Q: The target is an ImmA/IrrE family metallo-endopeptidase from Chloroflexota: MIRARARLEGRVAFERGFKTRCENLAETVRKDLGLEPDAPLAPESLAGYLRIQLLHPKDLPEMSASALEALLVTDADDWSALTLGGEDGRSLIIFNPTHSAARRASDLSHEMSHLLLRHAPSTLMFSPDGTWTLRSFDAAQEDEANWLAGCLLLPRVALLAAMRQRLTDEVAATRFGVSSQMLRYRRGVTGVERQAARSR

The starting design is a 73-residue minibinder: MKIIVLFVTLRFRLSKKDSEKEKEEKKRRALSVALEIAQYFVNEFAERNGDGGVTIIVVIHIIIIYDDDDDDF

Structure prediction before any mutation:
């Protein structure tokens, strides 16, 4: 038995009602941006909605050559974004410019979903002098951010519209600025394929 | 005395294929970069406050995502 759907759907347990709250939140954000229900969402538009500045690493005048090499060459495949928040609740995100537009869209939407969900660190460790902390991965928060990002980029109505138009995976993914893998994942976990088959 | 908290969060992916030495080197570089960025913004905040008695606490989160994805889903 193939467990691919189970890996995409059944490996994640959410609080009751979380998925519905994400669809509603995504609908609200998209409406506030003036998007048609099935329109693509550019991550830059989402950043504008949240009043988040997106910065290229080269926009930081003090970035050393070795830090830029680490971010843009050595570790280019290993980081998605760096988020900075400060007093007054303002945030900015330094994005990874070496990634494709589709990967940037998913990574930036993921980061901004953490902010929309108000994911604060659940455990903070301070150095004795208060200069830094290091914490581990919170799988539940990452799964929640992935889900909301999917709702923002590929709401159910957009998936249904693409299926009604019989777009290939590649064409639909390009229209929405996402990867074909993300598109197929969203169709699988939302059940829109079964919904569309019933209406025929 | 005034305390200002600055959060710096970096999501960093570690591949299942990396050796333990490679993972450790990547974590060290990620921390070094996060500290460099944090120092820049500490200096910006210090300039705004002049010679006042301000303590700046920087919280750096390097969130490690263990990426074990194949070419499939």
């Amino acid at each position: 038995m193939i467990r691919a759907r189970a890996r995409l759907e059944g490996r994640v347990a959410f609080e009751r009602g979380f998925k519905t709250r994400c669809e509603n939140l995504a609908e609200t954000v998209r409406k506030d941006l003036g998007l048609e229900p099935d329109a693509p969402l550019a991550p830059e538009s989402l950043a504008g909605y949240l009043r988040i500045q997106l910065l290229h690493p080269k926009d930081l005048p003090e970035m050393s050559a070795s830090a830029l090499e680490a971010l843009l060459v050595t570790d280019a495949d290993d980081w998605s974004a760096l988020t900075l928040g400060g007093e007054d609740g303002r945030s900015l995100i330094i994005f990874n410019p070496t990634h494709s537009a589709a990967r940037r869209a998913s990574d930036l939407s993921h980061e901004m979903s953490h902010l929309l969900l108000r994911h604060a660190p659940s455990t903070l460790m301070f150095s004795p002098d208060g200069t830094w902390t290091l914490r581990s991965f919170d799988a539940a928060q990452e799964d929640e951010a992935n889900w909301l990002a999917g709702c923002l980029l590929l709401p159910r109505v957009a998936l249904l519209a693409a299926m009604r138009q019989r777009l290939t995976d590649e064409v639909a993914a390009t229209r929405f600025g996402v990867s074909s893998q993300m598109l197929r994942y969203r169709r699988g976990v939302t059940g829109v394929e079964r919904q569309a088959a019933r209406s025929r | 005395m005034k305390i200002i908290v600055l959060f710096v969060t970096l999501r960093f992916r570690l591949s299942k294929k990396d050796s333990e030495k490679e993972k450790e080197e990547k974590k060290r570089r990620a921390l070094s970069v996060a500290l460099e960025i944090a120092q820049y913004f500490v200096n910006e905040f210090a300039e705004r406050n002049g010679d006042g008695g301000v303590t700046i606490i920087v919280v750096i989160h390097i969130i490690i995502i263990y990426d074990d994805d194949d070419d499939d889903f």

Where do they meet?

A: The binder's first strand pairs with the target's backbone at Asp78, Thr83 and Gly85. Its helix covers a hydrophobic patch around target Leu60, Met63 and Leu84, and its second strand reaches target Trp132 and Phe137. These structures and all changes in binding are computed, not measured.

Q: Binder Asp18, in a loop, has no stable contact. Does D18Y render the binder less effective?

A: No, it is predicted to be more effective, and becomes the incumbent, the design to build on and beat. Tyr18 rests against target Asp78 and hydrogen-bonds to it. A neutral donor probably suits this acidic spot better than another carboxylate.

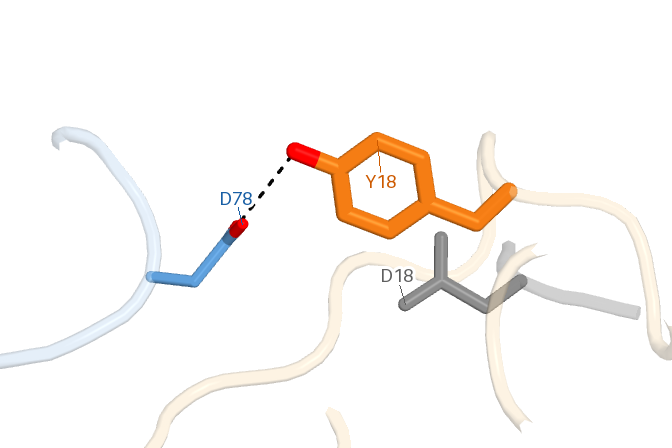
D18Y beside target Asp78, with the old side chain gray, the new one orange and the target's residues blue. Only one of the repeated predictions is pictured each time, with dashes for its possible hydrogen bonds; the text follows the consensus of the predictions, so the two can differ.

Q: In the binder's first strand, Phe7 pairs with target Gly85 and touches Pro121, while Phe12 meets target Asp75, Asp78 and Trp79. Would F7V/F12L make the binder better?

A: Probably, yes, and both are carried forward. Val7 keeps the backbone bond, and Leu12 keeps only the Asp78 contact. Fewer contacts hardly explain a gain; valine's preference for strands may help, but neither substitution is isolated.

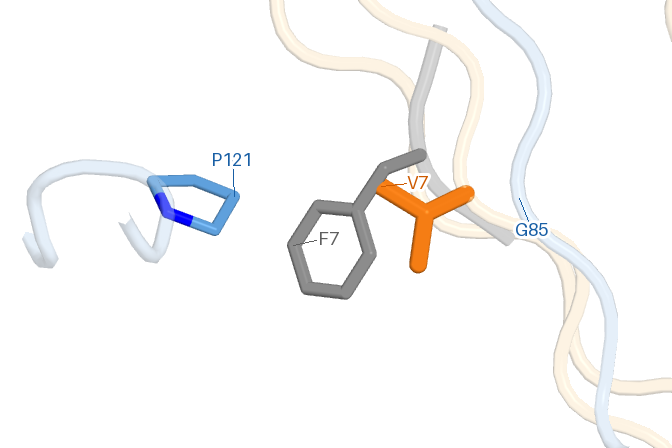
F7V with target Gly85 and Pro121.

Q: Binder Val7 pairs with target Gly85, and Phe41 on the binder's helix sits among target Leu60, Leu84 and Leu92. Tyr66, in its second strand, has no steady partner. Weaker or stronger: the binder with V7T/F41V/Y66V?

A: Weaker, by prediction. Thr7 preserves the backbone bond and Val66 stays unengaged, but Val41 reaches only target Leu84. Underfilling the leucine cluster is a plausible cause, though the other substitutions may contribute.

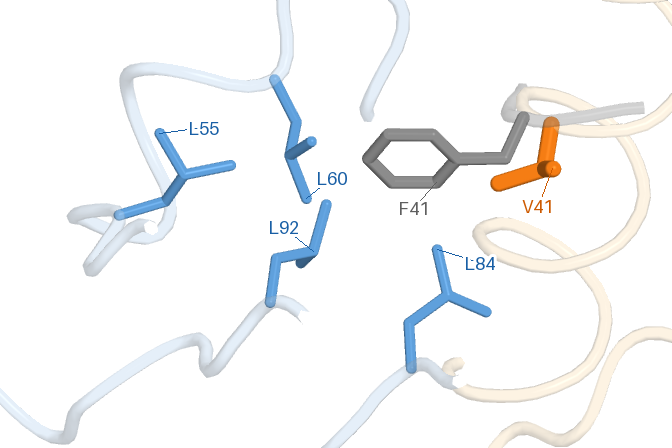
F41V among target Leu55, Leu60, Leu84 and Leu92.

Q: On the binder's first strand, Val5 grazes target Gly85 through Glu87, and Leu10 contacts target Trp79 and Leu82. Binder loop residue Asp51 lacks a partner. Does V5T/L10I/D51A favour binding or disfavour it?

A: Neither, the prediction suggests, so the incumbent stays. Thr5 remains peripheral and Ala51 unengaged. Ile10 keeps target Leu82 but loses Trp79, which binder Leu12 picks up, perhaps compensating.

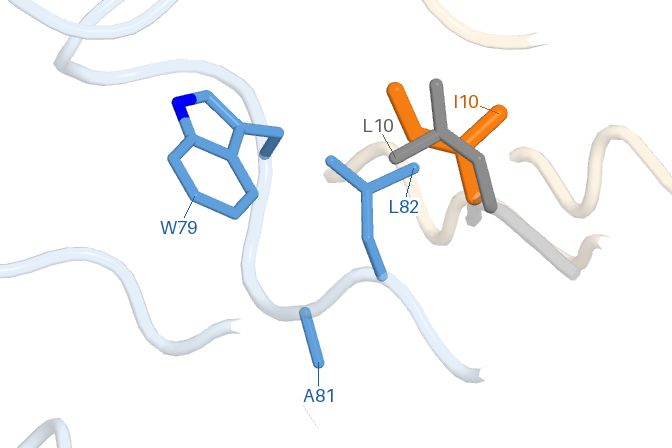
L10I with target Trp79, Ala81 and Leu82.

Q: Take V5T alone, at that lightly touching position. Is this variant predicted to be the better binder?

A: No, predicted comparable. Thr5 now contacts and hydrogen-bonds to target Glu87, but such a bond may only repay the cost of displacing water.

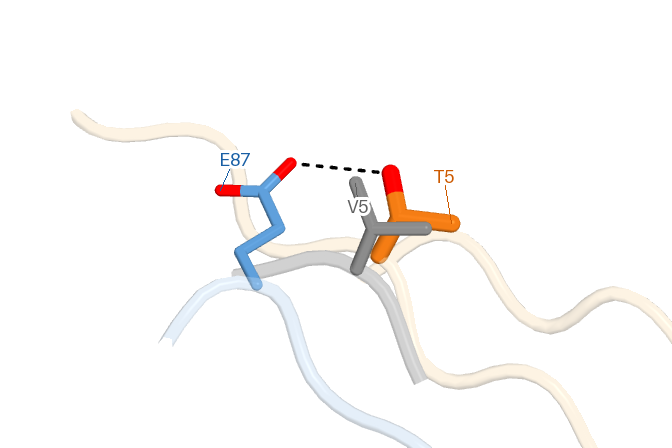
V5T beside target Glu87.

Q: Next door, binder Ile4 leans on target Glu87. Does I4N render the binder less effective?

A: No, it is expected to be equally effective. Asn4 only brushes that glutamate, suggesting that close packing at this end of the strand matters little.

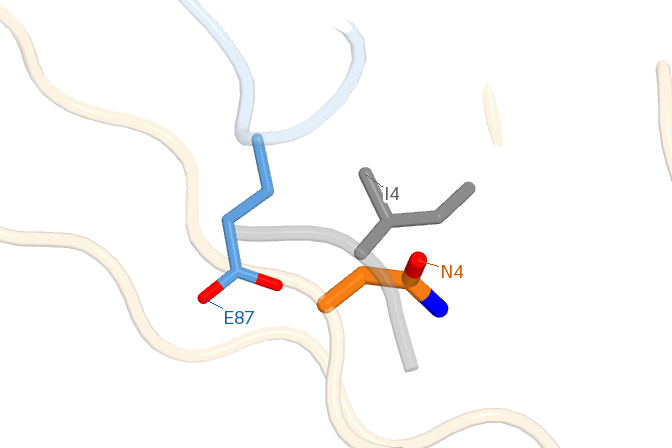
I4N beside target Glu87.

Q: The binder's terminal Phe73 touches target Met182 and Tyr185 and makes a backbone hydrogen bond to Ser106. Would F73L improve it?

A: Probably not; it looks unchanged. Leu73 lies against target Asn146 and Tyr185, and binder Asp72 loses its salt bridge to target Arg103. The tail seems able to settle in different ways at little cost.

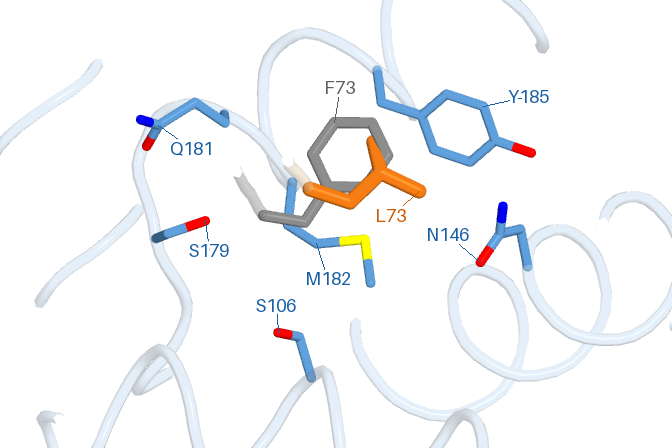
F73L with target Ser106, Asn146, Met182 and Tyr185.

Q: Back on the first strand, binder Leu12 rests on target Asp78. Weaker or stronger with L12E?

A: Predicted weaker, so leucine stays. Glu12 scarcely reaches target Asp78 and Trp79. The likely problem is bringing a negative charge to an already acidic stretch.

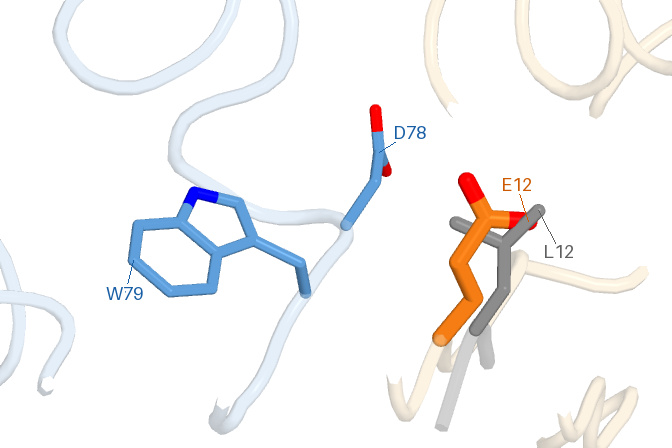
L12E with target Asp78 and Trp79.

Q: Ile3, early in the binder's first strand, has no stable contact, while its helix residue Ile37 nestles among target Leu60, Met63, Leu82, Leu84 and Ile94. Does I3N/I37Y favour binding or disfavour it?

A: Neither, as modelled. Asn3 skims target Glu87. Tyr37 keeps most of the old partners, trades target Leu84 for Leu71, and hydrogen-bonds to the backbone of target Pro57. The patch apparently has room for a ring, but the pair brings no net gain.

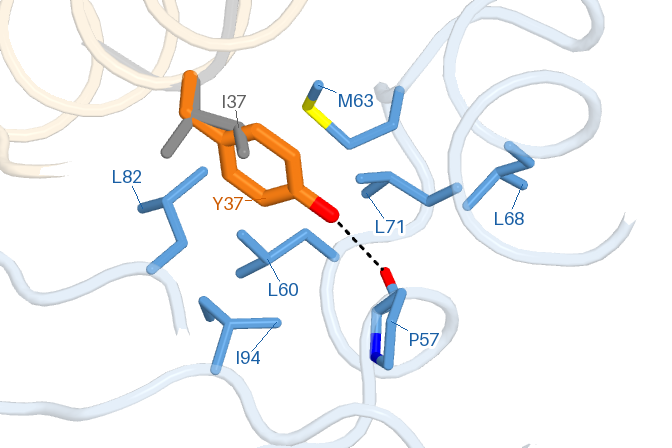
I37Y among target Pro57, Leu60, Met63, Leu71, Leu82 and Ile94.

Q: In the binder's helix, Ala34 just reaches target Leu82 and Phe41 fills the leucine cluster; binder Tyr66 remains unengaged. Is A34L/F41V/Y66V predicted to be the better binder?

A: No, predicted worse. Leu34 makes fuller contact with target Leu82, but Val41 merely grazes target Leu84, and Val66 finds no partner. Both variants containing F41V lose, which points to the missing ring, although both also contain Y66V.

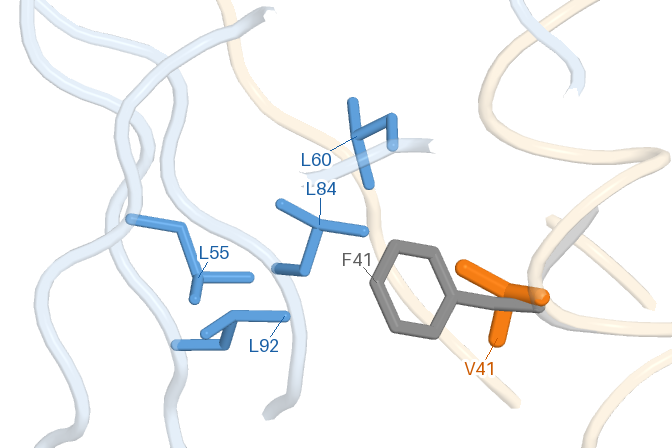
F41V with target Leu55, Leu60, Leu84 and Leu92.

Q: Binder strand residue Val8 touches target Leu82 and Leu84. On the binder's helix, Leu31 has no steady partner and Tyr40 meets target Leu60 and Pro61. Does V8L/L31R/Y40I render the binder less effective?

A: No, it is predicted more effective and becomes the incumbent. Leu8 keeps both leucines, Arg31 lies against target Trp132, and Ile40 contacts target Pro61 and Met63. Snugger hydrophobic packing or a cation against an aromatic ring could each help, so the credit cannot be assigned.

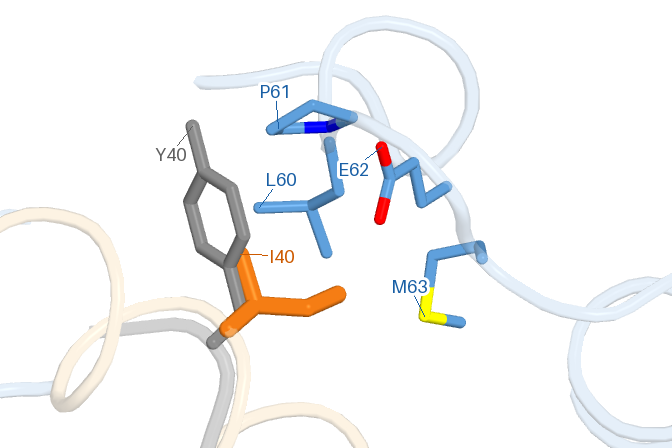
Y40I with target Leu60, Pro61, Glu62 and Met63.

Q: Binder Arg13 pairs backbone to backbone with target Asp78, and Lys27 in the binder's helix has no lasting contact. Would R13V/K27Y make the binder better?

A: Probably not; it looks about the same. Val13 retains the pairing and touches target Met1, while Tyr27 brushes target Thr133. Position 13 seems to work mainly through its backbone.

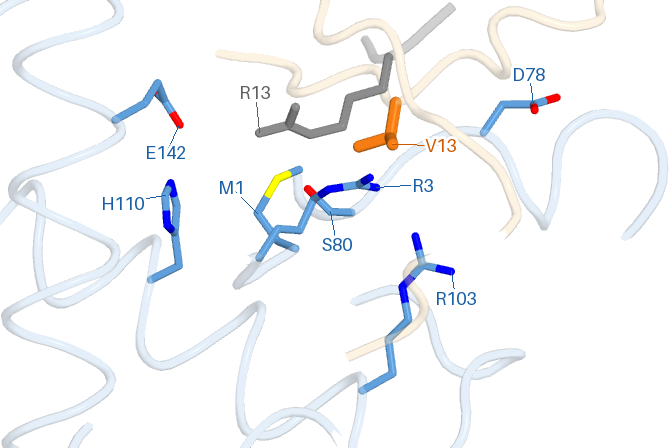
R13V with target Met1, Arg3, Asp78 and Arg103.

Q: Binder Arg11, on the first strand, forms salt bridges with target Glu111 and Glu142 and hydrogen-bonds to His114. Binder Leu12 touches target Asp78. From the binder's helix, Lys26 bridges target Asp75 and Asp78 and bonds to the Thr74 backbone. Weaker or stronger with R11L/L12I/K26L?

A: Far weaker, by prediction. The binder can no longer be placed reliably, so there are no new contacts to describe. Removing positive charges from two acidic sites is the likely cause, though each substitution's share is unknown.

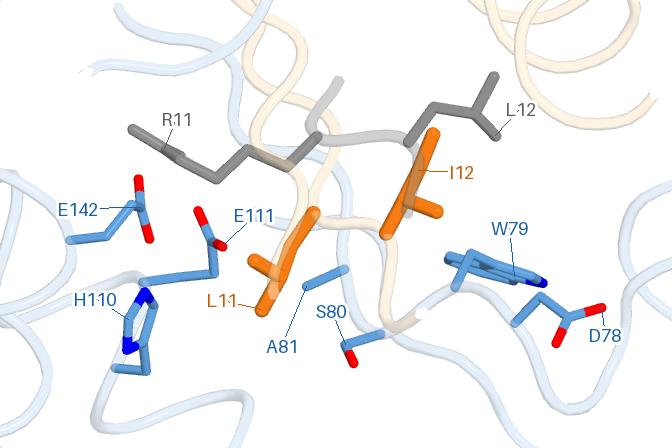
R11L/L12I with target Asp78, Trp79, His110, Glu111 and Glu142.

Q: On the second strand, binder Ile65 leans on target Phe137. Does I65V favour binding or disfavour it?

A: Neither, it seems from the prediction. Val65 still reaches the ring, so the extra methyl group appears dispensable.

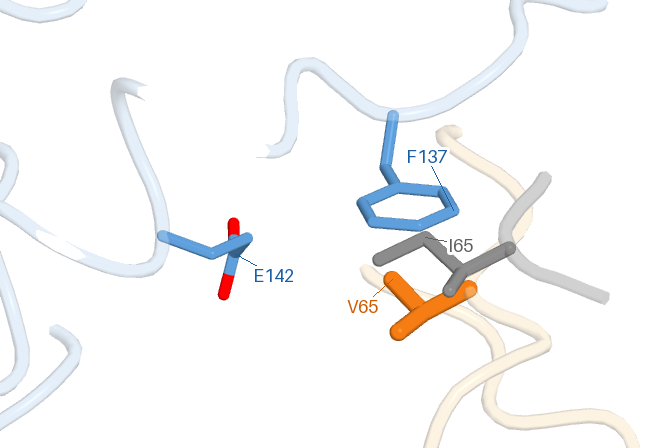
I65V with target Phe137 and Glu142.

Q: Binder helix residue Glu36 contacts target Met63 and Ser64, hydrogen-bonding to the serine's backbone and side chain. Binder Ile60, in the second strand, grazes target Trp132. Is E36N/I60F predicted to be the better binder?

A: No, predicted worse. Asn36 keeps the hydrogen bonds but loses the packing, while Phe60 settles against target Thr131 and Trp132. Asparagine may be too short, or the new ring may carry a hidden cost; the contacts do not decide it.

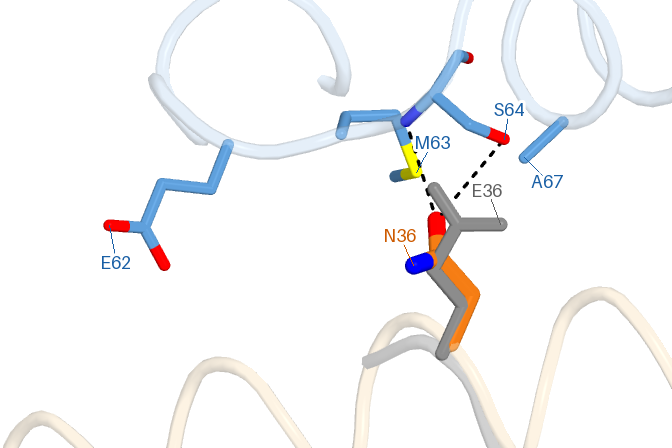
E36N with target Glu62, Met63, Ser64 and Ala67.

Q: Binder Thr9, in the first strand, pairs with the backbone of target Thr83. Does T9K render the binder less effective?

A: Yes, it is predicted less effective. Lys9 keeps the pairing and gains a salt bridge to target Glu111, but binder Arg11 loses its packing against target Glu111 and His114. The lysine probably competes for a site the arginine already serves.

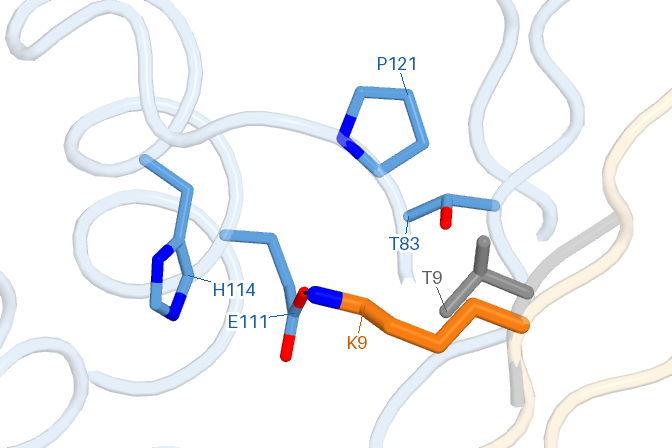
T9K with target Thr83, Glu111, His114 and Pro121.

Q: The incumbent's Thr9, Leu10 and Ile65 meet target Thr83, Leu82 and Phe137, respectively. Would T9K/L10I/I65V make the binder better?

A: Probably not; it looks worse. Lys9 again bridges to target Glu111 and Ile10 holds target Leu82, but Val65 loses its contact. T9K is the main suspect, since it also loses alone, whereas the other two appear in comparable variants.

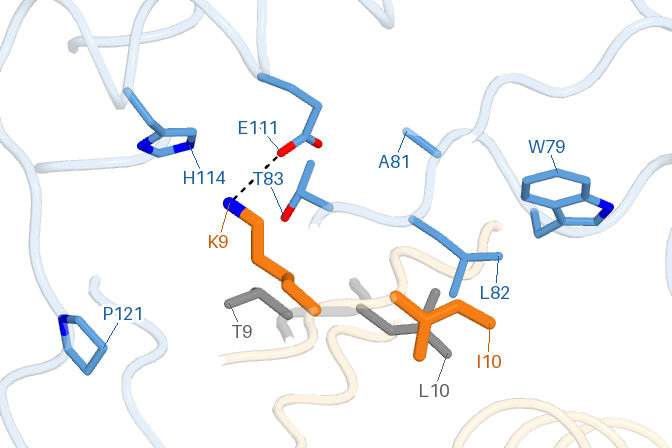
T9K/L10I with target Trp79, Leu82, Thr83, Glu111 and His114.

Q: Which design comes out best overall?

A: The one carrying F7V/V8L/F12L/D18Y/L31R/Y40I, predicted to bind far better than the start, with a confidently modelled interface: MKIIVLVLTLRLRLSKKYSEKEKEEKKRRARSVALEIAQIFVNEFAERNGDGGVTIIVVIHIIIIYDDDDDDF

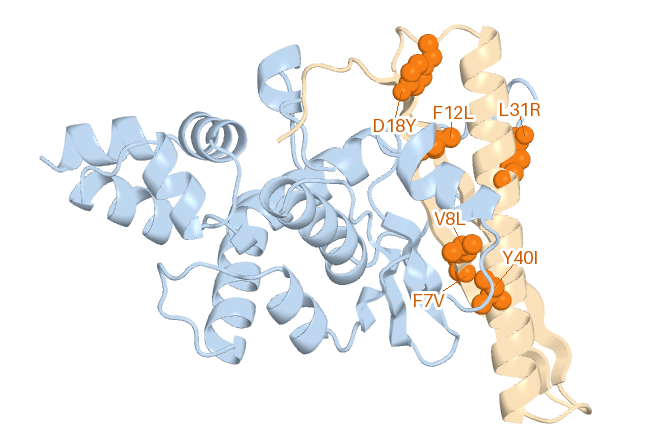
The whole final complex, with the target pale blue, the binder pale orange and side chains that differ from the start as orange spheres.

Q: What does this target want from a binder?

A: The predictions favour a strand whose backbone pairs with the target through binder positions 7, 9 and 13, with aliphatic side chains at 8, 10 and 12. At the target's acidic sites they favour keeping binder Arg11 and Lys26 and adding a tyrosine at 18. Over the hydrophobic patch they favour bulky side chains at 37 and 41, with glutamate nearby at 36. Binder Leu8, Arg31 and Ile40 are supported as a set.

They argue against an acid at 12 or a lysine at 9 and, less directly, against shrinking Phe41 or stripping the charges from 11 and 26. An added hydrogen bond or salt bridge is not enough to predict a gain, particularly at the interface's edge or where another binder residue already holds the partner.